This site asks a small binder to solve several chemical problems at once. One patch is oily, several spots carry acidic side chains, and a strand offers its backbone for hydrogen bonding. A good binder must cover the oil, answer the charges and pair with the strand, all from one compact surface. The target is an ACT domain-containing protein from Bacillaceae, and the binder is a 78-residue minibinder.

Every structure and binding effect described here is a model's prediction, not a laboratory result.

Target sequence: MNLLLITNIDLESEITQIIIDTRNYNENYIIKLFNLLNRSNITIDFVTSTTDIIIFTLKNSVTDSAIKIMKVNGYIPEIKNNCTKITINGTAEITDLPGIVSKVINALFDKDIQILQFADNHNTMWVLIEDKNKEDAYQAIYNAFH

Starting binder sequence: MKELSPELKEELKKLVEIFRKLREILEKAGLKNPKVSAVFKELLKDFGLREVNATRRPDGSTKVTVVFNDGTSVIEYY

Folding the sequences together gives this model.
């Protein structure tokens, strides 16, 4: 471990992952979706896109409202409940250092913990995992940096 | 010493385009600074990767991290 600059690891449960199939829609379809949810004061987080789907997370407290709004407006959400977001905070620019992002990915992979979503910025990493794995995931990440 | 194949480099350019487009979409929808990523699941299998991740750096460039199945990694900037 050549960098000892992780300051904390936080867990946030009660997260729902929403999956929207985008294969046959024009590019403005997602703008309309997010605009609709945003104007309804529904906080969208953790947005991941592939060529075929868009994925985002909601706190459980707004999920029922969001689903109703989406269905009334013609969207068909797939829902994955019981997710936990792990936030790994560090000092500035740590994710530009070789091996820091991979250390998190490898710790989870070595424990056979499925990574549902991953994102980072210059000093923070976020991982979405299933609730059932949250203690094992926390410990694996903690041990990788200690 | 780990090098990206020309084929993987081309796919990473496509990933960066998707990532940048997604950020534009979110800004147009009125969302500021959400946690954003882009992934191609076929890319992971086809190229022996554990993960690939793109993020926007403060200077506006895009950082791409590739983690291979052997646990080694490479960072590319676009």

In the starting design, the binder's first helix lays L22, I25, L26 and A29 over the target's oily patch, which includes I30, I31, F34 and V47. The binder's S37 and V39 pair with the target strand around S49. On the far side, the binder's R50, R57 and K63 face the target's D110, D96 and D120. This design is the first baseline. Each round makes two replacements in the baseline, and a variant becomes the new baseline only if it is predicted to bind better.

## Round 1: A38Q+K63Y

Q: The binder's A38 lightly touches the target's T48 and S49. Its K63 hydrogen-bonds to T95 and forms salt bridges with D96 and D120. Does A38Q+K63Y gain or lose predicted affinity compared with the baseline?

A: It is predicted to lose affinity, so the baseline stays. Y63 keeps a hydrogen bond to the backbone of T95 but loses both salt bridges, while Q38 makes only light contact with T48 and F118. Nearby, S37 and V39 lose their backbone pairing with S49. Tyrosine has no positive charge to offer two aspartates, which probably hurts, though the pair cannot be split.

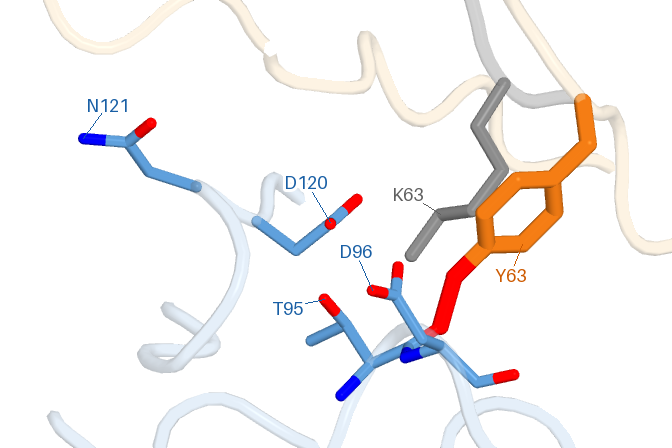
K63Y beside the target's T95, D96, D120 and N121, with the old side chain in gray, the new one in orange and the target's residues in blue. Throughout, dashed lines are the polar contacts of just the one model drawn; a bond that most other predictions lack is treated as absent in the text.

## Round 2: A29I+V67A

Q: The binder's A29 rests on the target's F34 and N35, and its V67 covers S102 and I105. Does A29I+V67A outperform the baseline in predicted binding?

A: No, it is predicted to underperform, and the baseline stays. I29 adds contact with I31, but A67 reaches only I105, and the binder's L31 loses F34. Alanine's smaller side chain likely covers less of the target at 67, and the extra bulk at 29 does not make up for it.

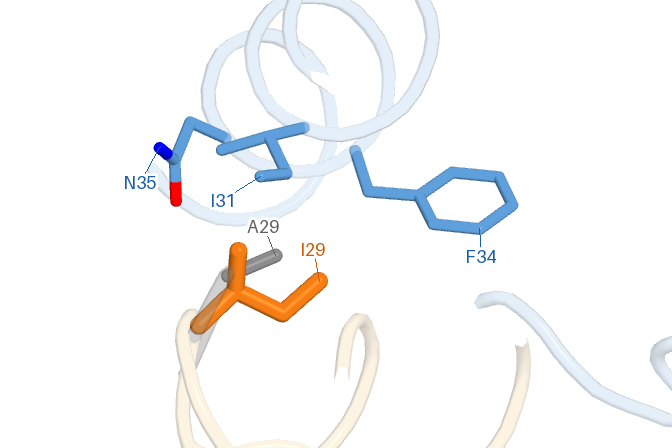
A29I beside the target's I31, F34 and N35.

## Round 3: K28Y+L31E

Q: The binder's K28 lies against the target's I31, and its L31 against F34 and N38. True or false: K28Y+L31E makes the design a weaker predicted binder.

A: True, and by a large margin; the baseline stays. The model does not settle on a trustworthy pose for this variant, so its new contacts cannot be read. One plausible cause is the charged glutamate, a poor match for oily F34, but K28Y changes at the same time.

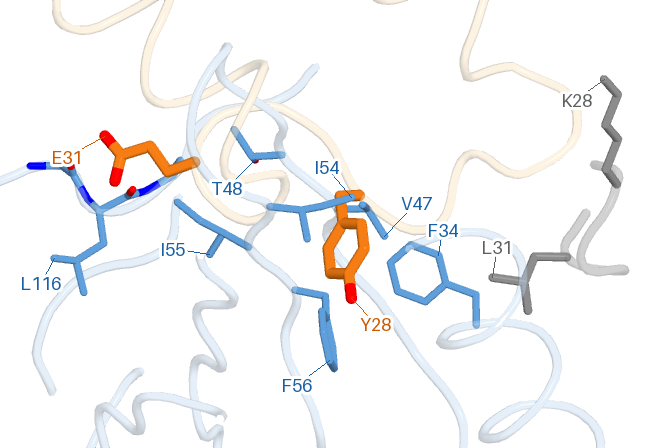
L31E and K28Y laid onto the earlier design's pose, near target residues including F34, V47, I54 and I115.

## Round 4: L26I+K28L

Q: The binder's L26 touches the target's F34 and V47, while K28 lies against I31. Does L26I+K28L disrupt the predicted association?

A: No, it is predicted to be about unaffected, and the baseline stays. I26 keeps V47 but gives up F34, which the neighboring I25 now reaches. L28 still covers I31, while K21 loses its contact with E27. The likely reason is that oily side chains still cover the oily patch.

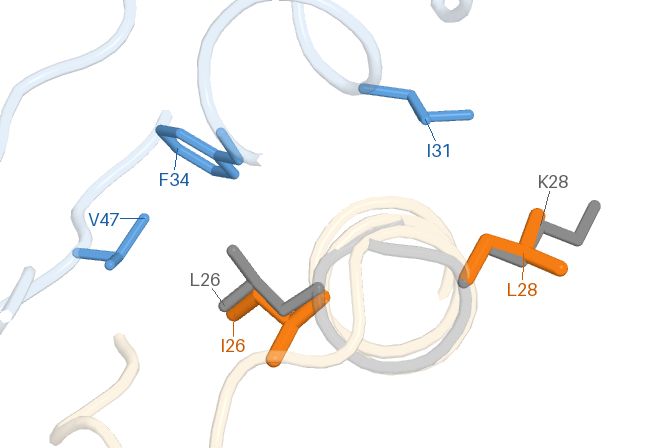
L26I and K28L beside the target's I31, F34 and V47.

## Round 5: I25F+R50N

Q: The binder's I25 sits on the target's I30 and I31. Its R50 hydrogen-bonds to N106, lies against F109 and forms a salt bridge with D110. Suppose someone swapped in I25F+R50N. Would that be an upgrade for predicted binding?

A: No, it is predicted to be a large downgrade, and the baseline stays. F25 touches more than before, adding E27 and F34. N50 keeps N106 and F109 but loses the salt bridge. Asparagine is neutral and cannot answer D110's charge, a likely part of the cost, though F25 may contribute too.

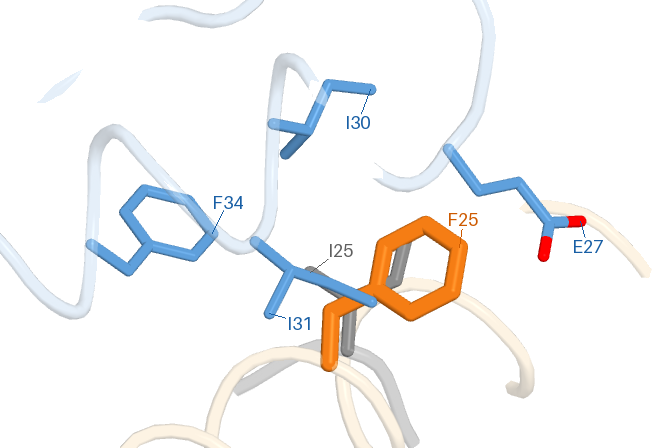
I25F beside the target's E27, I30, I31 and F34.

## Round 6: I25M+S73G

Q: The binder's I25 again covers the target's I30 and I31, and its S73 hydrogen-bonds to S102. Does I25M+S73G gain or lose predicted affinity?

A: Neither; affinity is predicted to hold about level, and the baseline stays. M25 keeps both isoleucines and adds E27. G73 loses the hydrogen bond and only grazes P98 and S102, while the binder's I75 picks up P98. Methionine is oily like isoleucine, which probably explains why 25 accepts it.

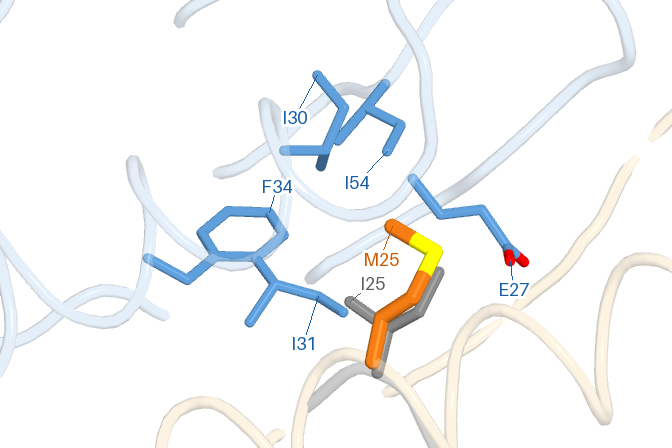
I25M beside the target's E27, I30, I31, F34 and I54.

## Round 7: R57K+S73L

Q: The binder's R57 forms a salt bridge with the target's D96, and S73 hydrogen-bonds to S102. Does R57K+S73L outperform the baseline in predicted binding?

A: No, it is predicted to underperform badly, and the baseline stays. The modelled pose is too uncertain for its contacts to be read. Lysine keeps the positive charge, and glycine at 73 lost the same hydrogen bond in round 6 without a clear penalty. Leucine's bulk is therefore the likelier suspect, though not a proven one.

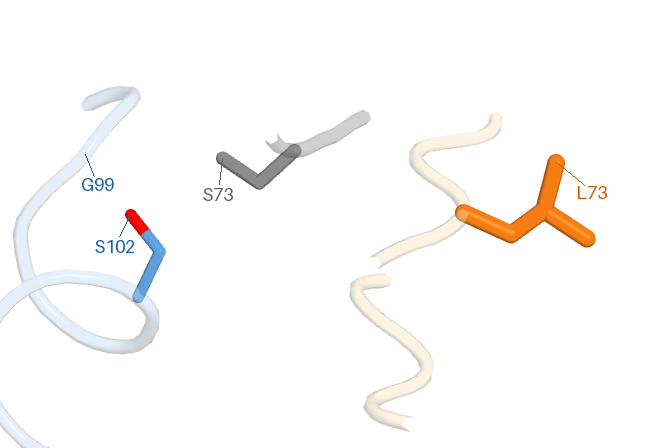
S73L laid onto the earlier design's pose, beside the target's G99 and S102.

## Round 8: V39T+S61R

Q: The binder's V39 pairs through its backbone with the target's S49, and S61 has no steady target contact. True or false: V39T+S61R makes the design a weaker predicted binder.

A: False; it is predicted to become a stronger binder, and both replacements carry forward into a new baseline. T39 keeps the backbone pairing, and R61 still has no steady contact. Elsewhere, I25 gains F34 and I18 gains T50, but N53 and T55 lose hydrogen bonds to D120. These mixed changes do not explain the gain.

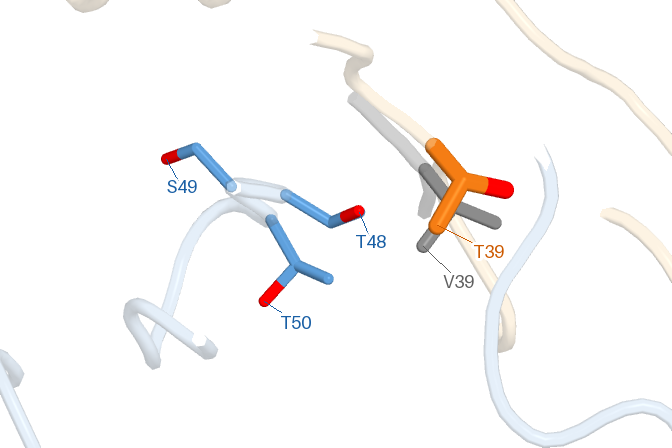
V39T beside the target's T48, S49 and T50.

## Round 9: K35P+A38S

Q: The binder's K35 lies against the target's F46 and W126, pairs by backbone with V47 and forms a salt bridge with D45, but it also sits near the like-charged K85. A38 makes only light contact. Does K35P+A38S disrupt the predicted association?

A: No, association is predicted to be promoted, and both replacements join the baseline. P35 keeps F46, W126 and the backbone pairing, but gives up the salt bridge. S38 gains a hydrogen bond to S49, and L31 reaches I44. Uncharged proline probably suits the oily F46 and W126 and removes the clash of charge with K85. How much S38 adds is unclear.

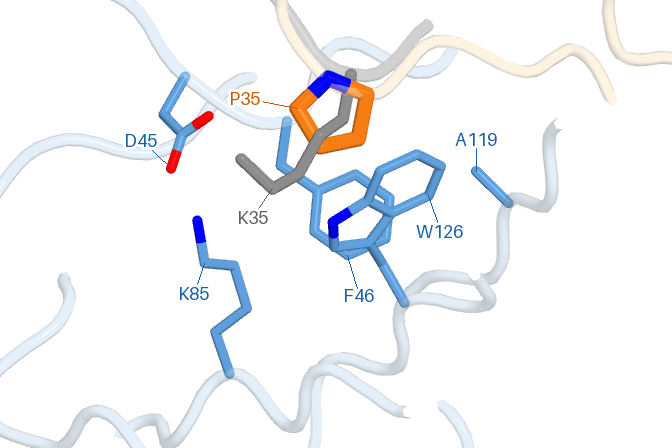
K35P beside the target's D45, F46, K85, A119 and W126.

## Round 10: S5T+E11G

Q: Neither S5 nor E11 of the binder has a steady contact with the target. Suppose someone swapped in S5T+E11G. Would that be an upgrade for predicted binding?

A: No, it is predicted to be more of a wash, and the baseline stays. T5 and G11 also make no steady contact; the one listed change is that I18 gains S49. Both positions lie away from the interface, which likely explains the small effect.

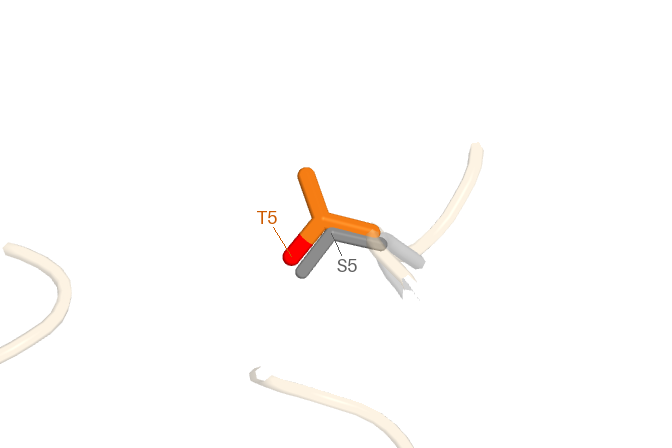
S5T, with no target residue close enough to be drawn.

## Round 11: T39I+K63R

Q: The binder's T39 pairs by backbone with the target's S49. K63 hydrogen-bonds to T95 and forms salt bridges with D96 and D120. Does T39I+K63R gain or lose predicted affinity?

A: It is predicted to lose affinity, and the baseline stays. Yet I39 keeps the pairing and adds T48, while R63 keeps every bond and lies more closely against T95 and D96. Elsewhere, I25 loses F34 and A29 loses a backbone hydrogen bond to N38. The contacts do not clearly explain the drop.

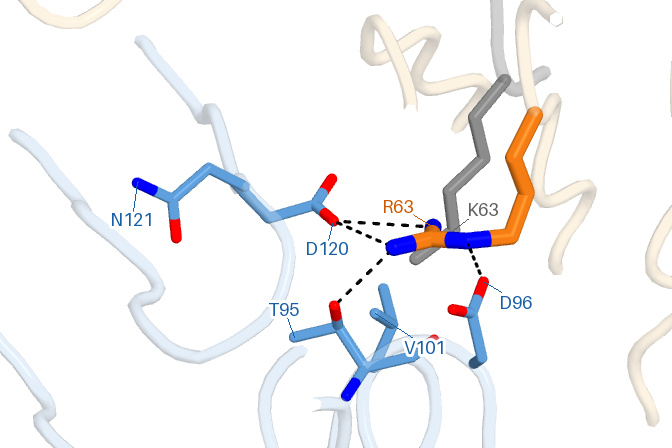
K63R beside the target's T95, D96, V101, D120 and N121.

## Round 12: I18L+S38A

Q: The binder's I18 touches the target's T50 and T51, and S38 hydrogen-bonds to S49. Does I18L+S38A outperform the baseline in predicted binding?

A: No, they are predicted to perform alike, and the baseline stays. L18 shifts to S49 and T50, while A38 loses the hydrogen bond and just brushes S49. Leucine is as oily as isoleucine and similar in size, so an even result at 18 is unsurprising. The bond from S38 seems to be worth little, or its loss is offset.

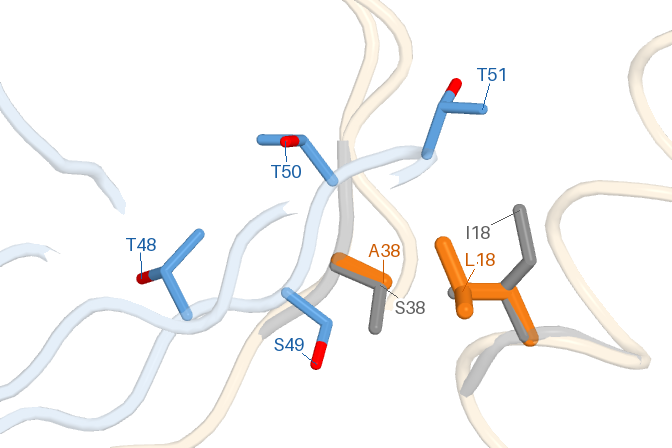
I18L and S38A beside the target's T48, S49, T50 and T51.

## Round 13: I18M+Y77N

Q: I18 still touches the target's T50 and T51, and the binder's Y77 both hydrogen-bonds to and lies against D96. True or false: I18M+Y77N makes the design a weaker predicted binder.

A: False; predicted binding hardly shifts, and the baseline stays. M18 covers S49 and T50, while N77 has no steady contact. The binder's E42 gains a hydrogen bond to T51, but F40 loses its contact there. D96 is still held by the positive charges of R57 and K63, which may make Y77 expendable.

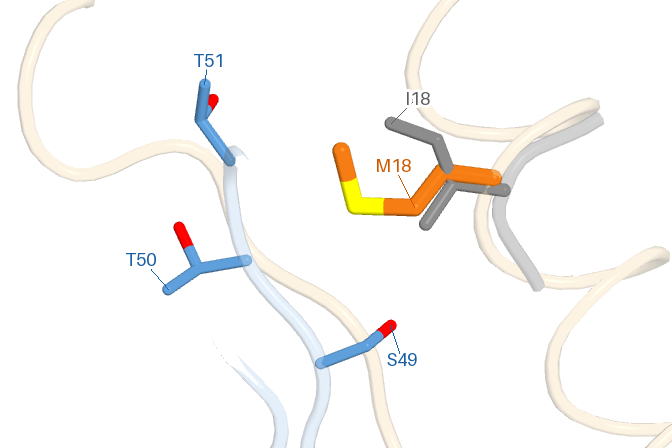
I18M beside the target's S49, T50 and T51.

## Round 14: S37I+S38R

Q: The binder's S37 pairs by backbone with the target's V47 and S49, hydrogen-bonds to T48 and to the backbone of F118, and touches A119. S38 hydrogen-bonds to S49. Does S37I+S38R disrupt the predicted association?

A: Yes, association is predicted to be strongly disrupted, and the baseline stays. I37 keeps the V47 pairing and A119 but loses the rest. R38 still bonds to S49 and adds T50, while L22 loses V47 and S49. Isoleucine's side chain cannot hydrogen-bond, a likely part of the damage, though R38 may share the blame.

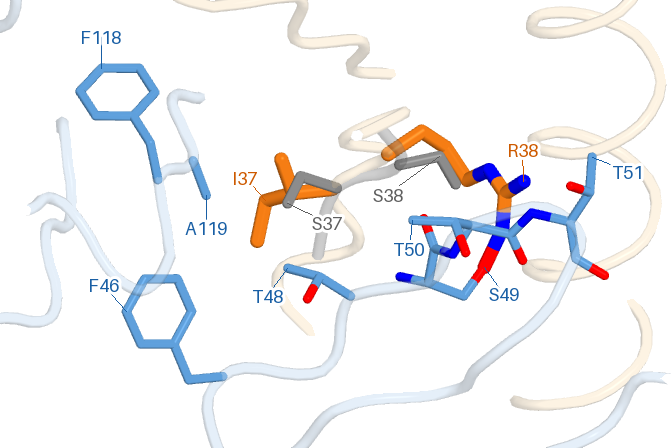
S37I and S38R beside target residues including T48, S49, T50, F118 and A119.

## Round 15: R57S+P58Y

Q: The binder's R57 forms a salt bridge with the target's D96, and P58 lies against H122. Suppose someone swapped in R57S+P58Y. Would that be an upgrade for predicted binding?

A: No, it is predicted to be about even, and the baseline stays. S57 has no steady contact, and Y58 still covers H122. T55 loses a hydrogen bond to the backbone of D120, while I18 gains S49. K63 also answers D96's charge, so the salt bridge from R57 may be partly redundant.

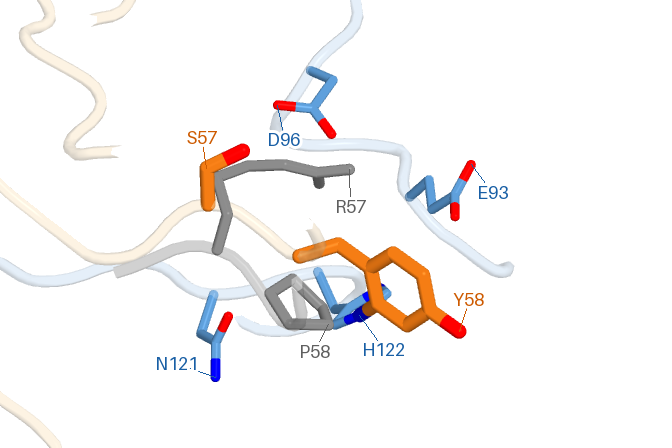
P58Y and R57S beside the target's E93, D96, N121 and H122.

## Round 16: K28N+R50A

Q: In this baseline, the binder's K28 forms a salt bridge with the target's E27 and lies against I31. R50 bonds to N106, covers F109 and forms a salt bridge with D110. Does K28N+R50A gain or lose predicted affinity?

A: It is predicted to lose affinity, and the baseline stays. N28 keeps I31 but loses E27, and A50 only skims I105. S73 also loses its hydrogen bond to S102. Two positive charges that faced acidic partners are gone, which likely accounts for some of the loss.

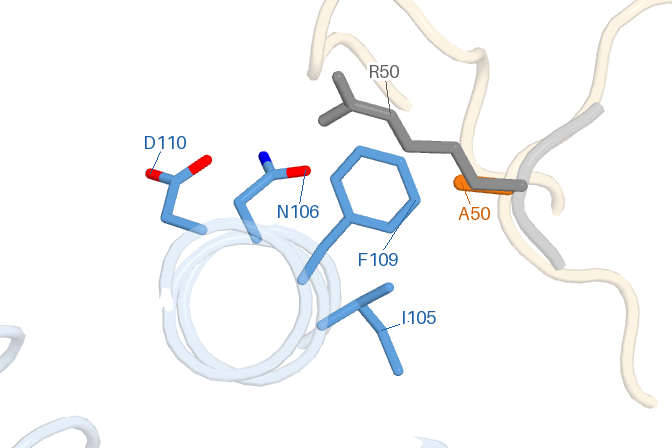
R50A beside the target's I105, N106, F109 and D110.

## Round 17: I18E+T39S

Q: The binder's I18 touches the target's T50 and T51, and T39 pairs by backbone with S49. Does I18E+T39S outperform the baseline in predicted binding?

A: No, they are predicted to perform alike, and the baseline stays. E18 now touches and hydrogen-bonds to S49, and S39 keeps the backbone pairing. E42 gains a hydrogen bond to T51, while F40 loses contact with it. The target's surface here is polar, so it can plausibly accept a polar side chain at 18.

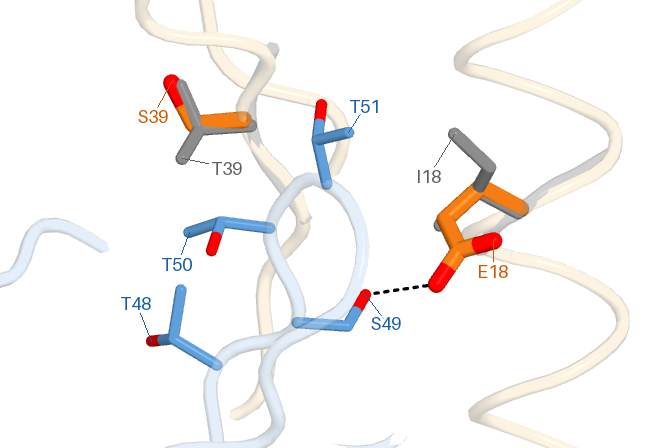
I18E and T39S beside the target's T48, S49, T50 and T51.

## Where the baseline ends

The best design is the one set in round 9, carrying V39T, S61R, K35P and A38S. It is predicted to bind far better than the start.

Final binder sequence: MKELSPELKEELKKLVEIFRKLREILEKAGLKNPPVSSTFKELLKDFGLREVNATRRPDGRTKVTVVFNDGTSVIEYY

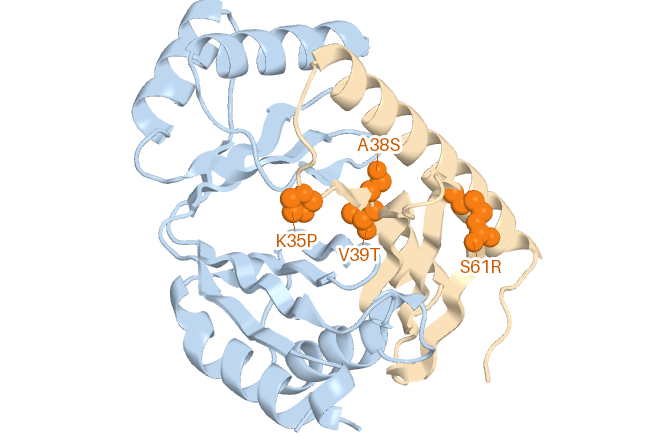
The whole final complex, target in pale blue and binder in pale orange, with the side chains that differ from the start as orange spheres.

## What this target wants from a binder

Replacements always came in pairs, so these lessons are leanings of the predictions, not proofs.

Over the target's I30, I31, F34 and V47, the predictions favor oily side chains at binder positions 25, 26 and 31. Position 25 accepts methionine, and 26 accepts isoleucine. Phenylalanine at 25 and glutamate at 31 appear only in variants that fall far behind.

Along the target strand, they favor serine at 37, where backbone pairing and side-chain hydrogen bonds work together. Position 39 does well with small polar threonine or serine, while isoleucine appears in a losing pair. Position 38 takes serine or alanine. At 35, proline beside F46 and W126 belongs to a winning pair.

Against the acidic residues, arginine at 50 looks most valuable: both variants that lose its salt bridge to D110 do worse. Lysine at 63 is the safest choice, since tyrosine and even arginine came in losing pairs. Positions 57 and 77 look more forgiving, perhaps because several binder residues share D96.

Position 18 tolerates oily and acidic side chains alike. Position 73 should stay small, since leucine appears in a variant with a large predicted loss. Above all, the predictions warn against counting contacts alone: F25 and R63 both touched more of the target, yet their variants fell behind.